Researcher: The target is thioredoxin domain-containing protein 17, with this sequence: MARYEEVSVSGFEEFHRAVEQHNGKTIFAYFTGSKDAGGKSWCPDCVQAEPVVREGLKHISEGCVFIYCQVGEKPYWKDPNNDFRKNLKVTAVPTLLKYGTPQKLVESECLQANLVEMLFSED

The starting binder has this sequence: QKEEEYWELLLYFFREFLKELKKGGSEEELEFIAEIIAKNDEEMRDYFLKKFKKFLKKIKKRQ

Predicted structure:
């Protein structure tokens, strides 16, 4: 049995809907560069951090939600007015955060297994 | 916002603590850091110790 629910989304609209569908639950989100048709990500740092984040999920609490969010193509991501920057203040990838709180890890912080575990830990 | 400032400071102190733990550091160093924080902000001290103590319990259980 899974201890948590995982949701994979692409783009801000899908992310927003996923958050709404899980209103009232503790939500963690991982923002990563989108993959092309061949499965290649434009964000090498995101690819490197993903297994560290995945290992950290073993520490997540029962009933939490983990949203895996592809942020879109690189040109969209570099637009300073994209929806992630405007609405979530997510300005770097990779980013792992606890939704609705200021608790987040950005870029190389996502490579630090102990920081990832601390983020997933209960308050 | 205070919560954002507390989170950033927590990340800073946690990284410093992990560096000291690798060198054979102790819980005494955590208490010293908490005392320094307490002189400047009691809420920050409480936030730091609350979150960090839970994590330390988890690490000790793994040993």
């Amino acid at each position: 049995m899974a201890r948590y629910e995982e949701v994979s989304v692409s783009g801000f609209e899908e992310f927003h809907r996923a958050v709404e569908q899980h209103n009232g639950k503790t939500i963690f989100a991982y923002f990563t560069g989108s993959k092309d048709a061949g499965g290649k990500s434009w964000c090498p740092d995101c690819v490197q951090a993903e297994p560290v984040v995945r290992e950290g999920l073993k520490h997540i609490s029962e009933g939490c939600v983990f949203i895996y969010c592809q942020v879109g193509e690189k040109p969209y991501w570099k637009d300073p007015n994209n929806d992630f920057r405007k609405n979530l203040k997510v300005t770097a990838v990779p980013t792992l955060l606890k939704y609705g709180t200021p608790q987040k890890l950005v870029e190389s912080e996502c490579l630090q297994a102990n920081l990832v575990e601390m983020l997933f830990s209960e308050d | 916002q205070k919560e954002e400032e507390y989170w950033e400071l927590l990340l800073y102190f946690f990284r410093e603590f992990l560096k000291e733990l690798k060198k054979g550091g102790s819980e005494e160093e955590l208490e010293f850091i908490a005392e320094i924080i307490a002189k400047n902000d009691e809420e920050m001290r409480d936030y730091f110790l609350k979150k960090f103590k839970k994590f330390l319990k988890k690490i000790k259980k793994r040993q």

Where do they meet?

Modeller: Near the target's C-terminus. On the binder's first helix, Trp7 lies among the target's Pro102, Gln103, Lys104, Met118 and Leu119, with Leu11 against Leu105 and Phe14 against Asn114, Leu115 and Met118. On its third helix, Phe55 meets Asn114 and Glu117. The binder's Arg15, Lys51 and Arg62 form salt bridges to Glu109, Asp123 and Glu117, respectively. Residues numbered above 100 belong to the target, as does His59. All structures and binding effects here are computed, and none is measured.

Researcher: Is binding preserved, improved or reduced following Glu4Asn/Leu11Phe/Phe14Leu/Phe55Val?

Modeller: Greatly reduced, in the prediction. The variant has no reliable placement, so its contacts are unknown. It removes two aromatic rings from the target's helical surface and adds one beside Leu105, which may spoil the fit in several places. The starting design remains the current lead.

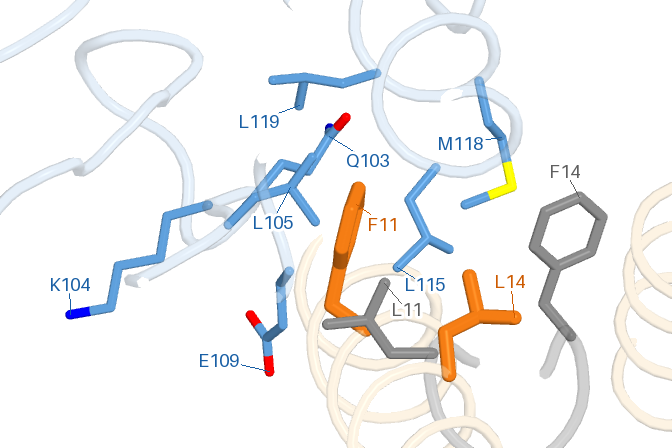
Leu11Phe and Phe14Leu near the target's Leu105, Leu115 and Met118, with old side chains gray, new ones orange and target residues blue. Each close-up shows one of several predicted models, with close polar atoms joined by dashes; a bond that most other predictions lack is treated as absent in the text.

Researcher: Would Tyr6Phe/Arg15Val/Lys53Arg be a step backward?

Modeller: No, the prediction is more like standing still, so these swaps are not kept. Positions 6 and 53 stay clear of the target. Val15 gives up the Glu109 salt bridge, and Lys51 loses its hydrogen bonds to the backbone of Met118 and Ser121, suggesting that these links are dispensable.

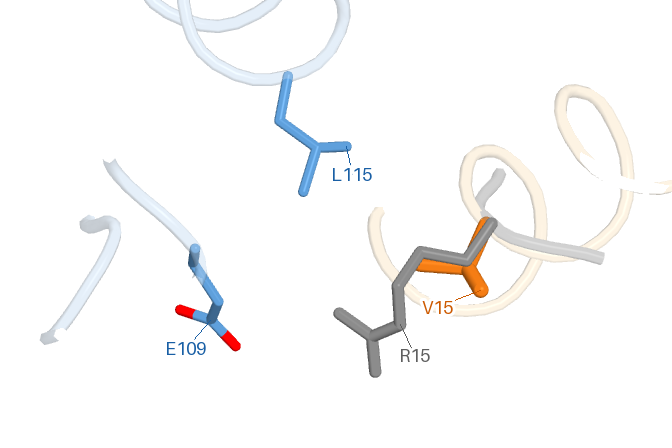
Arg15Val beside the target's Glu109 and Leu115.

Researcher: Is Trp7Leu/Leu11Met/Lys58Thr/Arg62Asn an improvement or a regression?

Modeller: A large predicted regression, with no dependable binding geometry. Trp7 provides a broad nonpolar surface and a hydrogen bond to the Lys104 backbone, which leucine's smaller, purely hydrocarbon side chain cannot reproduce. Asn62 also lacks the charge to pair with Glu117. Either loss could contribute.

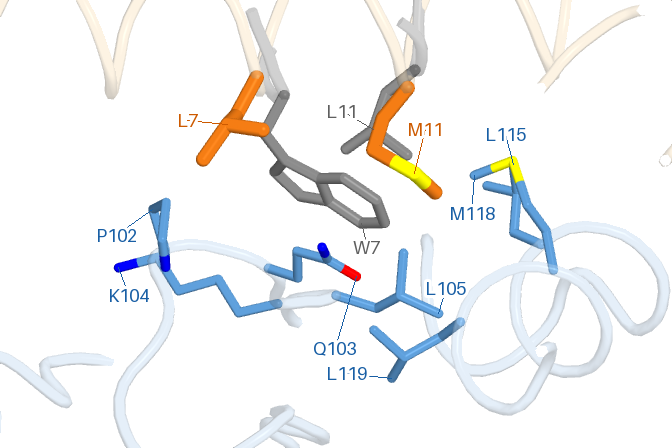
Trp7Leu and Leu11Met near the target's Pro102, Lys104, Leu105 and Met118, with the variant laid onto the earlier design's pose.

Researcher: Is Glu4Leu/Phe55Leu likely to strengthen binding?

Modeller: No, it is predicted to weaken it. In the current lead, Glu4 rests against Pro102 and Phe55 spans Asn114 and Glu117. Leucine may cover that surface less well than a flat ring, but the variant's position is too uncertain to tell.

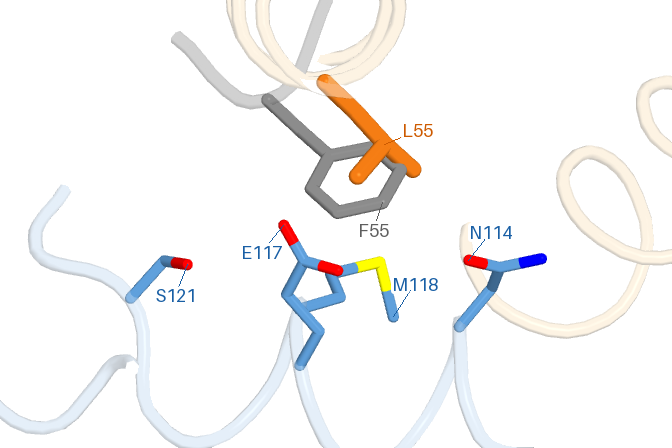
Phe55Leu near the target's Asn114, Glu117 and Met118.

Researcher: What happens to binding with Glu4Trp/Leu11Tyr?

Modeller: Predicted binding is reduced, again without a trustworthy arrangement of the two chains. Both swaps add bulky rings, where the original residues touch Pro102 and Leu105. Phenylalanine, methionine and tyrosine at position 11 all appear in poorer variants, so space there may be limited.

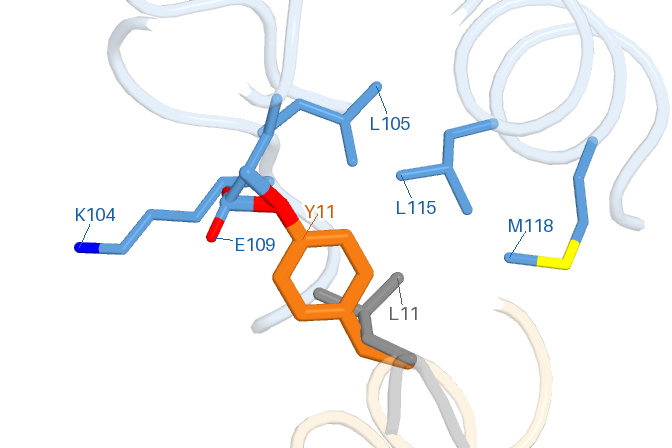
Leu11Tyr near the target's Leu105, Glu109 and Leu115.

Researcher: Would Leu11Val/Lys22Glu/Phe52Met set the binder back?

Modeller: No, it is a large predicted step forward and becomes the current lead. Val11 keeps the Leu105 contact and adds Glu109 and Leu115, while positions 22 and 52 stay off the target. Lys51 gains a salt bridge to Glu122, Lys54 gains one to Asp123, and Arg62 hydrogen-bonds to His59, although Arg15 loses Glu109. Compact valine may let the helices settle differently, but the other swaps could share the credit.

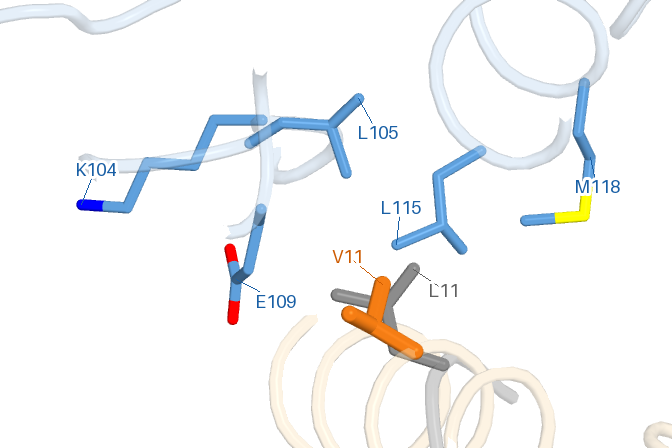
Leu11Val beside the target's Leu105, Glu109 and Leu115.

Researcher: Does Gln1Ser/Arg15Val/Leu18Met/Ile33Tyr improve on that or regress?

Modeller: It is a predicted improvement, and all four swaps carry forward in the current lead. Arg15 here lies against Leu115 without its salt bridge, and valine keeps that contact with a nonpolar side chain that plausibly suits leucine. Met18 only grazes Asn114, which Leu18 contacts more fully, and positions 1 and 33 are off the interface. The contacts don't clearly explain the gain.

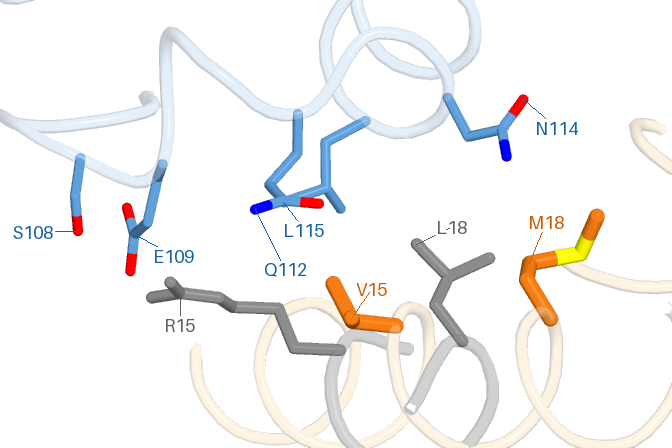
Arg15Val and Leu18Met near the target's Glu109, Asn114 and Leu115.

Researcher: Is Phe14Tyr/Tyr47Phe/Ile59Asp/Arg62Met likely to tighten binding?

Modeller: No, the model has it much weaker, with the binder shifting position. Tyr14 reaches Gln112 and hydrogen-bonds to Asn114 but leaves Met118. Met62 loses both His59 and Glu117, while Val11 and Val15 lose Leu115. Asp59 also puts negative charge where isoleucine brushes the acidic Glu117. One new hydrogen bond seems poor compensation for all that.

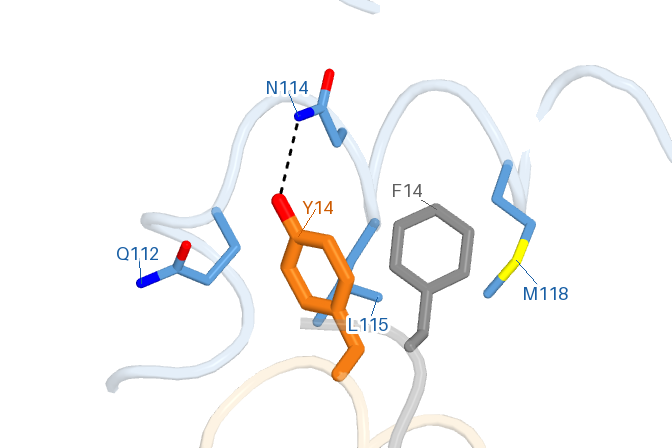
Phe14Tyr among the target's Gln112, Asn114, Leu115 and Met118.

Researcher: Does Glu3Leu/Glu4Met/Phe55Tyr preserve, improve or reduce binding?

Modeller: It reduces computed binding. Leu3 and Met4 touch Pro102 much as the glutamates do, so their greasier side chains add no new partners. Phe55 in the current lead covers Asn114, Glu117 and Met118, whereas Tyr55 loses Asn114. The added hydroxyl may keep the ring from sitting the same way.

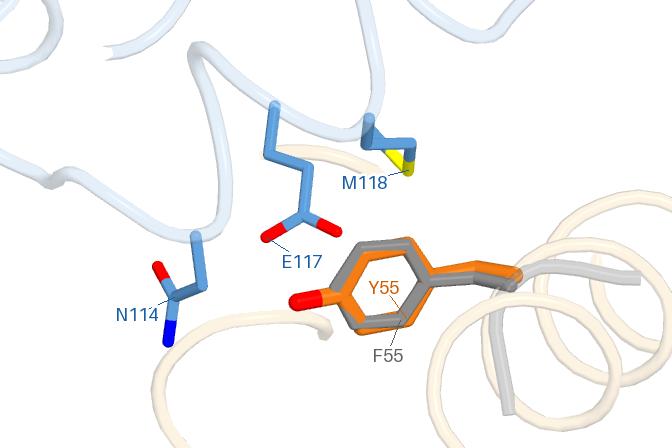
Phe55Tyr beside the target's Asn114, Glu117 and Met118.

Researcher: Would Glu20His/Lys50Arg be a backward step?

Modeller: No, it is predicted to be a big step forward, and this variant becomes the current lead. His20 stays off the target and Arg50 only brushes Asp123. Trp7 gains contact with Pro102, while Val11 loses Leu105 and the third helix loses some packing at Ser121 and His59. Removing a negative charge might help near the target's acidic tail, but the contacts don't account for so large a gain.

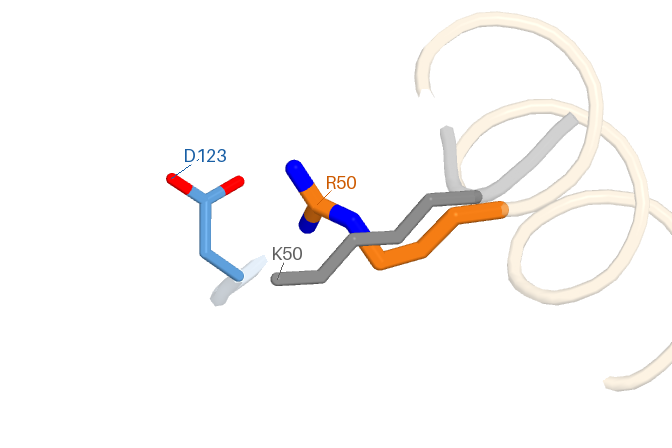
Lys50Arg near the target's Asp123.

Researcher: Is Glu3Lys/Phe55Leu/Arg62Lys an advance or a regression?

Modeller: A steep predicted regression. Leu55 retains only Asn114, losing Glu117 and Met118. Lys62 keeps the positive charge but neither the Glu117 salt bridge nor the His59 hydrogen bond, perhaps because it lacks arginine's reach and multiple donor groups. Phe14 also loses Met118. New contacts elsewhere, including a Lys51 salt bridge to Glu122, apparently cannot compensate.

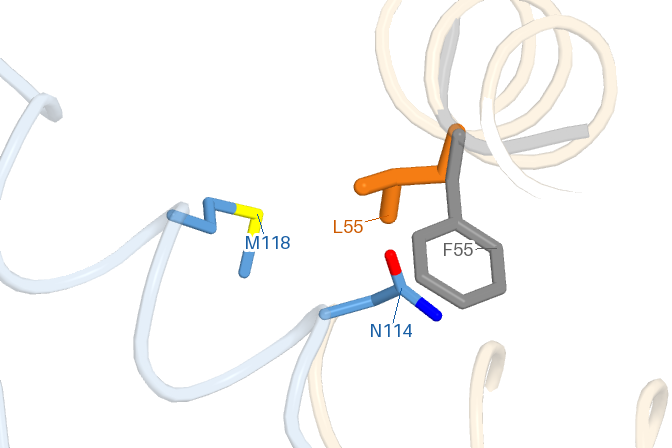
Phe55Leu near the target's Asn114 and Met118, with the old binder laid onto the new pose.

Researcher: Is stronger binding likely with Glu4Phe/Phe14Ile/Lys54Arg?

Modeller: No, much weaker binding is expected. Phe4 simply keeps the Pro102 contact. Ile14 holds Leu115 and Met118 but misses Asn114, suggesting that a ring is needed to span all three. Lys54 in the current lead hydrogen-bonds to the backbone of Glu122 and Asp123, whereas Arg54 only skims them.

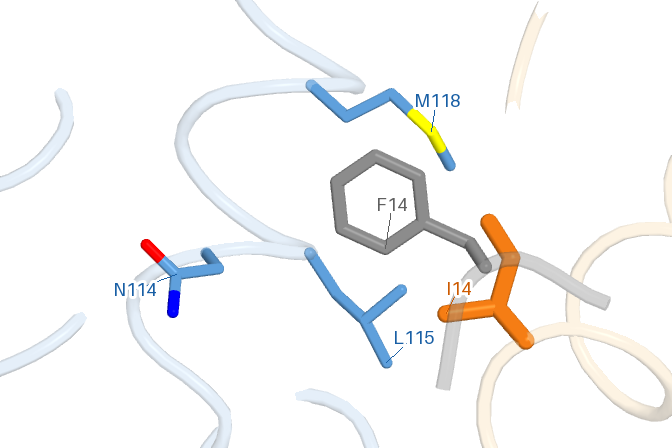
Phe14Ile beside the target's Asn114, Leu115 and Met118.

Researcher: How does binding fare following Glu22Val/Lys54Met/Ile59Leu?

Modeller: It is predicted to fall. Methionine is about as long as lysine but has no amino group, so the backbone hydrogen bonds at the target's tail disappear, a plausible cost. Val22 and Leu59 give up faint contacts with Asn114 and Glu117, respectively, and Phe55 loses Met118.

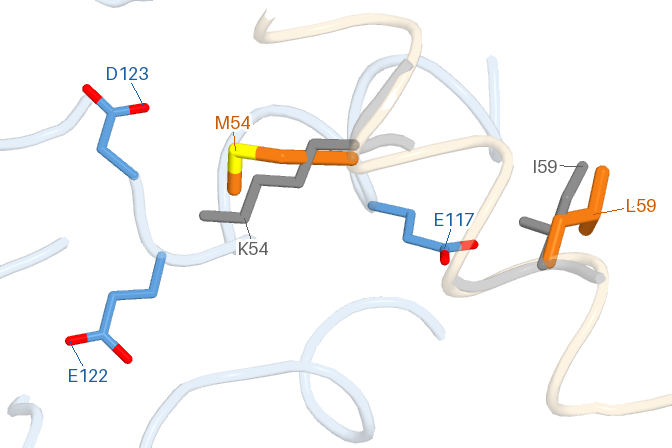
Lys54Met and Ile59Leu near the target's Glu117, Glu122 and Asp123.

Researcher: Would Trp7Leu/Arg50Gly/Lys51Asn/Ile59Val take the binder backward?

Modeller: Yes, predicted binding worsens sharply, and no credible placement emerges. The swaps remove the tryptophan ring and the Lys51 charge that pairs with Asp123, while glycine may loosen the third helix. Both variants containing Trp7Leu fare this way, which points to the ring without isolating its role.

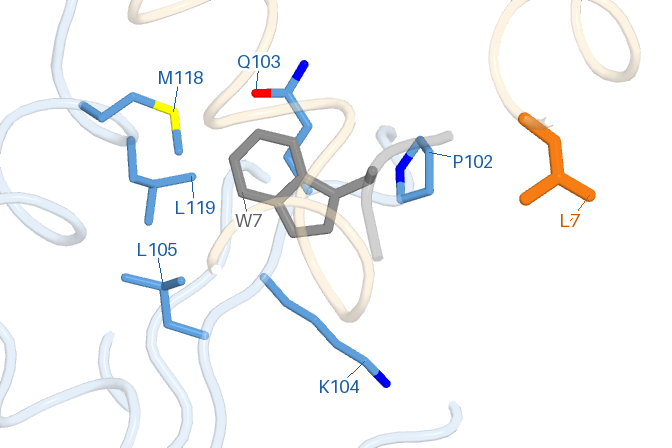
Trp7Leu near the target's Pro102, Lys104, Met118 and Leu119, with the variant laid onto the earlier design's pose.

Researcher: Against the current lead, is Val15Leu/Arg62Asn an improvement or a regression?

Modeller: A regression, by the prediction. Leu15 keeps Leu115 and adds Gln112, but the short, neutral Asn62 makes neither the Glu117 salt bridge nor the His59 hydrogen bond. Lys54 also loses its bond to the Asp123 backbone. These polar losses probably outweigh the extra packing.

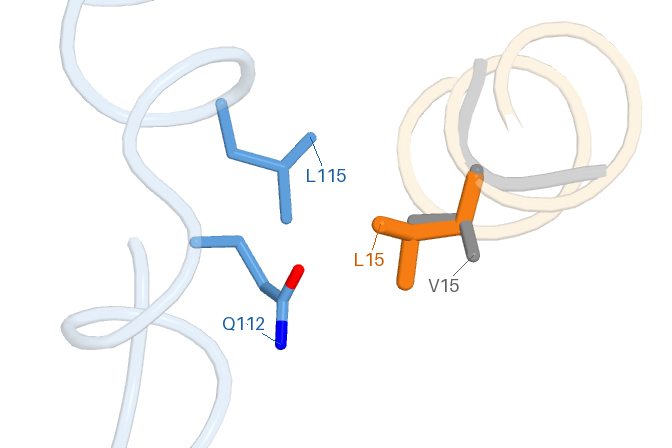
Val15Leu beside the target's Gln112 and Leu115.

Researcher: Is Val15Ile/Met18Ile/Tyr47Leu/Lys54Arg likely to bind more strongly?

Modeller: No, it is predicted to bind more weakly. The isoleucines reproduce the existing contacts with Leu115 and Asn114. Leu47 drops a faint contact with Gln103, Phe55 loses Met118, and Arg54 again lacks lysine's backbone hydrogen bonds. Positive charge alone seems insufficient there; lysine's compact tip may fit the tail better.

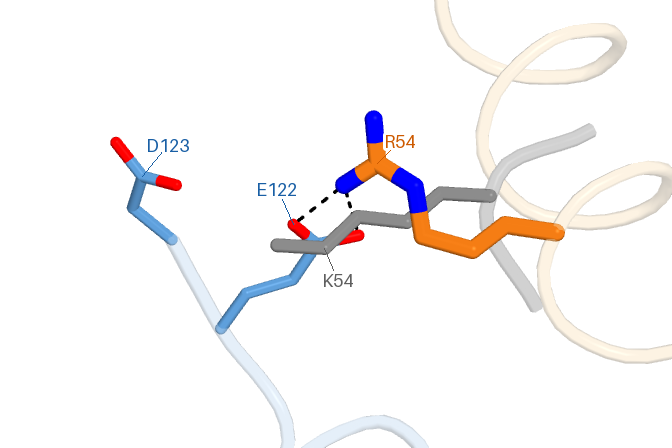
Lys54Arg near the target's Glu122 and Asp123.

Researcher: Is binding kept, raised or lowered by Met18Thr/Phe55Arg?

Modeller: Greatly lowered in the model, despite two new polar links: Thr18 hydrogen-bonds to Asn114, and Arg55 forms a salt bridge with Glu117. Position 55 loses Met118, Trp7 loses Pro102, Phe14 loses Asn114, and Lys51 no longer pairs with Asp123. Polar groups must shed water to bind, so the new links may not repay the lost contacts.

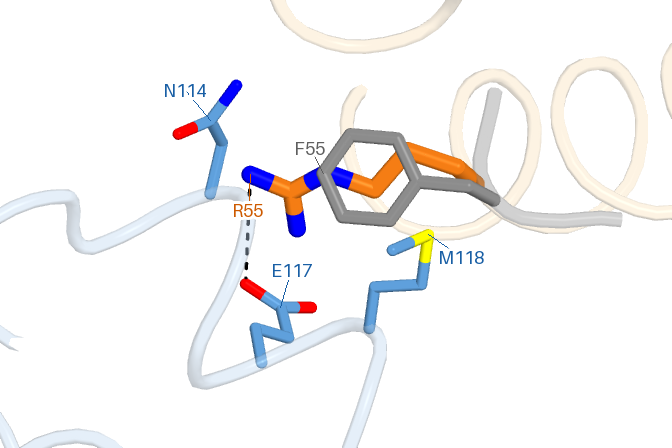
Phe55Arg beside the target's Asn114, Glu117 and Met118.

Researcher: Would Phe14Val/Ile37His/Lys54Arg/Arg62Ser be a step back?

Modeller: Yes, computed binding worsens. Val14, like isoleucine, keeps Leu115 and Met118 but misses Asn114. Arg54 again lacks the backbone hydrogen bonds, Ser62 leaves the target altogether, and position 37 stays off the interface. Met18 gains packing against Asn114 and Lys58 against Ser121, but evidently too little to offset those losses.

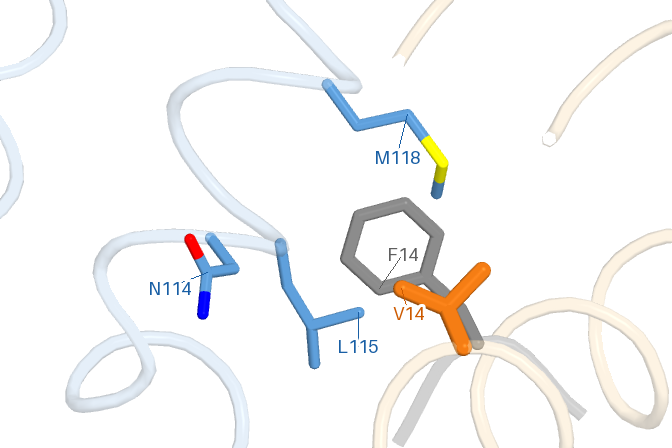
Phe14Val near the target's Asn114, Leu115 and Met118.

Researcher: Which design is best overall?

Modeller: The one combining Leu11Val/Lys22Glu/Phe52Met, Gln1Ser/Arg15Val/Leu18Met/Ile33Tyr and Glu20His/Lys50Arg. Its interface is modelled with confidence, and its predicted binding is far better than the starting design's. Its sequence is: SKEEEYWELLVYFFVEFMKHLEKGGSEEELEFYAEIIAKNDEEMRDYFLRKMKKFLKKIKKRQ

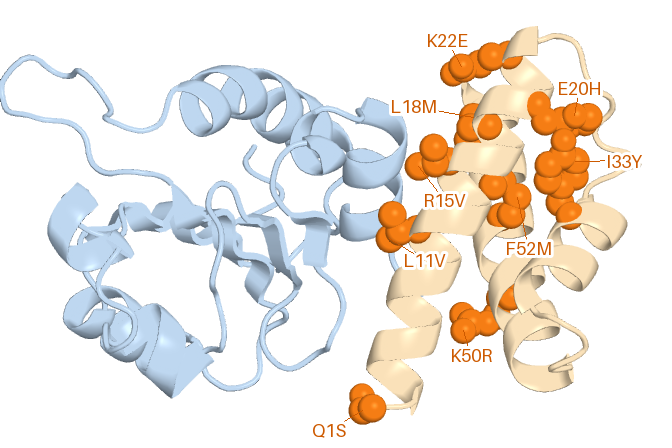
The whole final complex, with the target pale blue, the binder pale orange and side chains that differ from the start as orange spheres.

Researcher: What does this target want from a binder?

Modeller: The predictions favor a nonpolar center around the target's Leu115 and Met118. On the binder, that means tryptophan at 7, which also hydrogen-bonds to the Lys104 backbone, phenylalanine at 14 and 55, Leu10 against Met118, and compact valines at 11 and 15 against Leu115. At the edge, they favor basic side chains of particular shapes: Lys51 for Asp123, Lys54 for the backbone of Glu122 and Asp123, Lys58 for Ser121, and Arg62 for Glu117 and His59.

They disfavor shrinking those three aromatic residues or making 14 or 55 more polar, adding bulk at 11, and replacing Lys54 or Arg62, even with the same charge. Hydrophobic replacements for Glu4 show no benefit. Because every variant combines swaps, these preferences are inferences, firmest where several variants agree.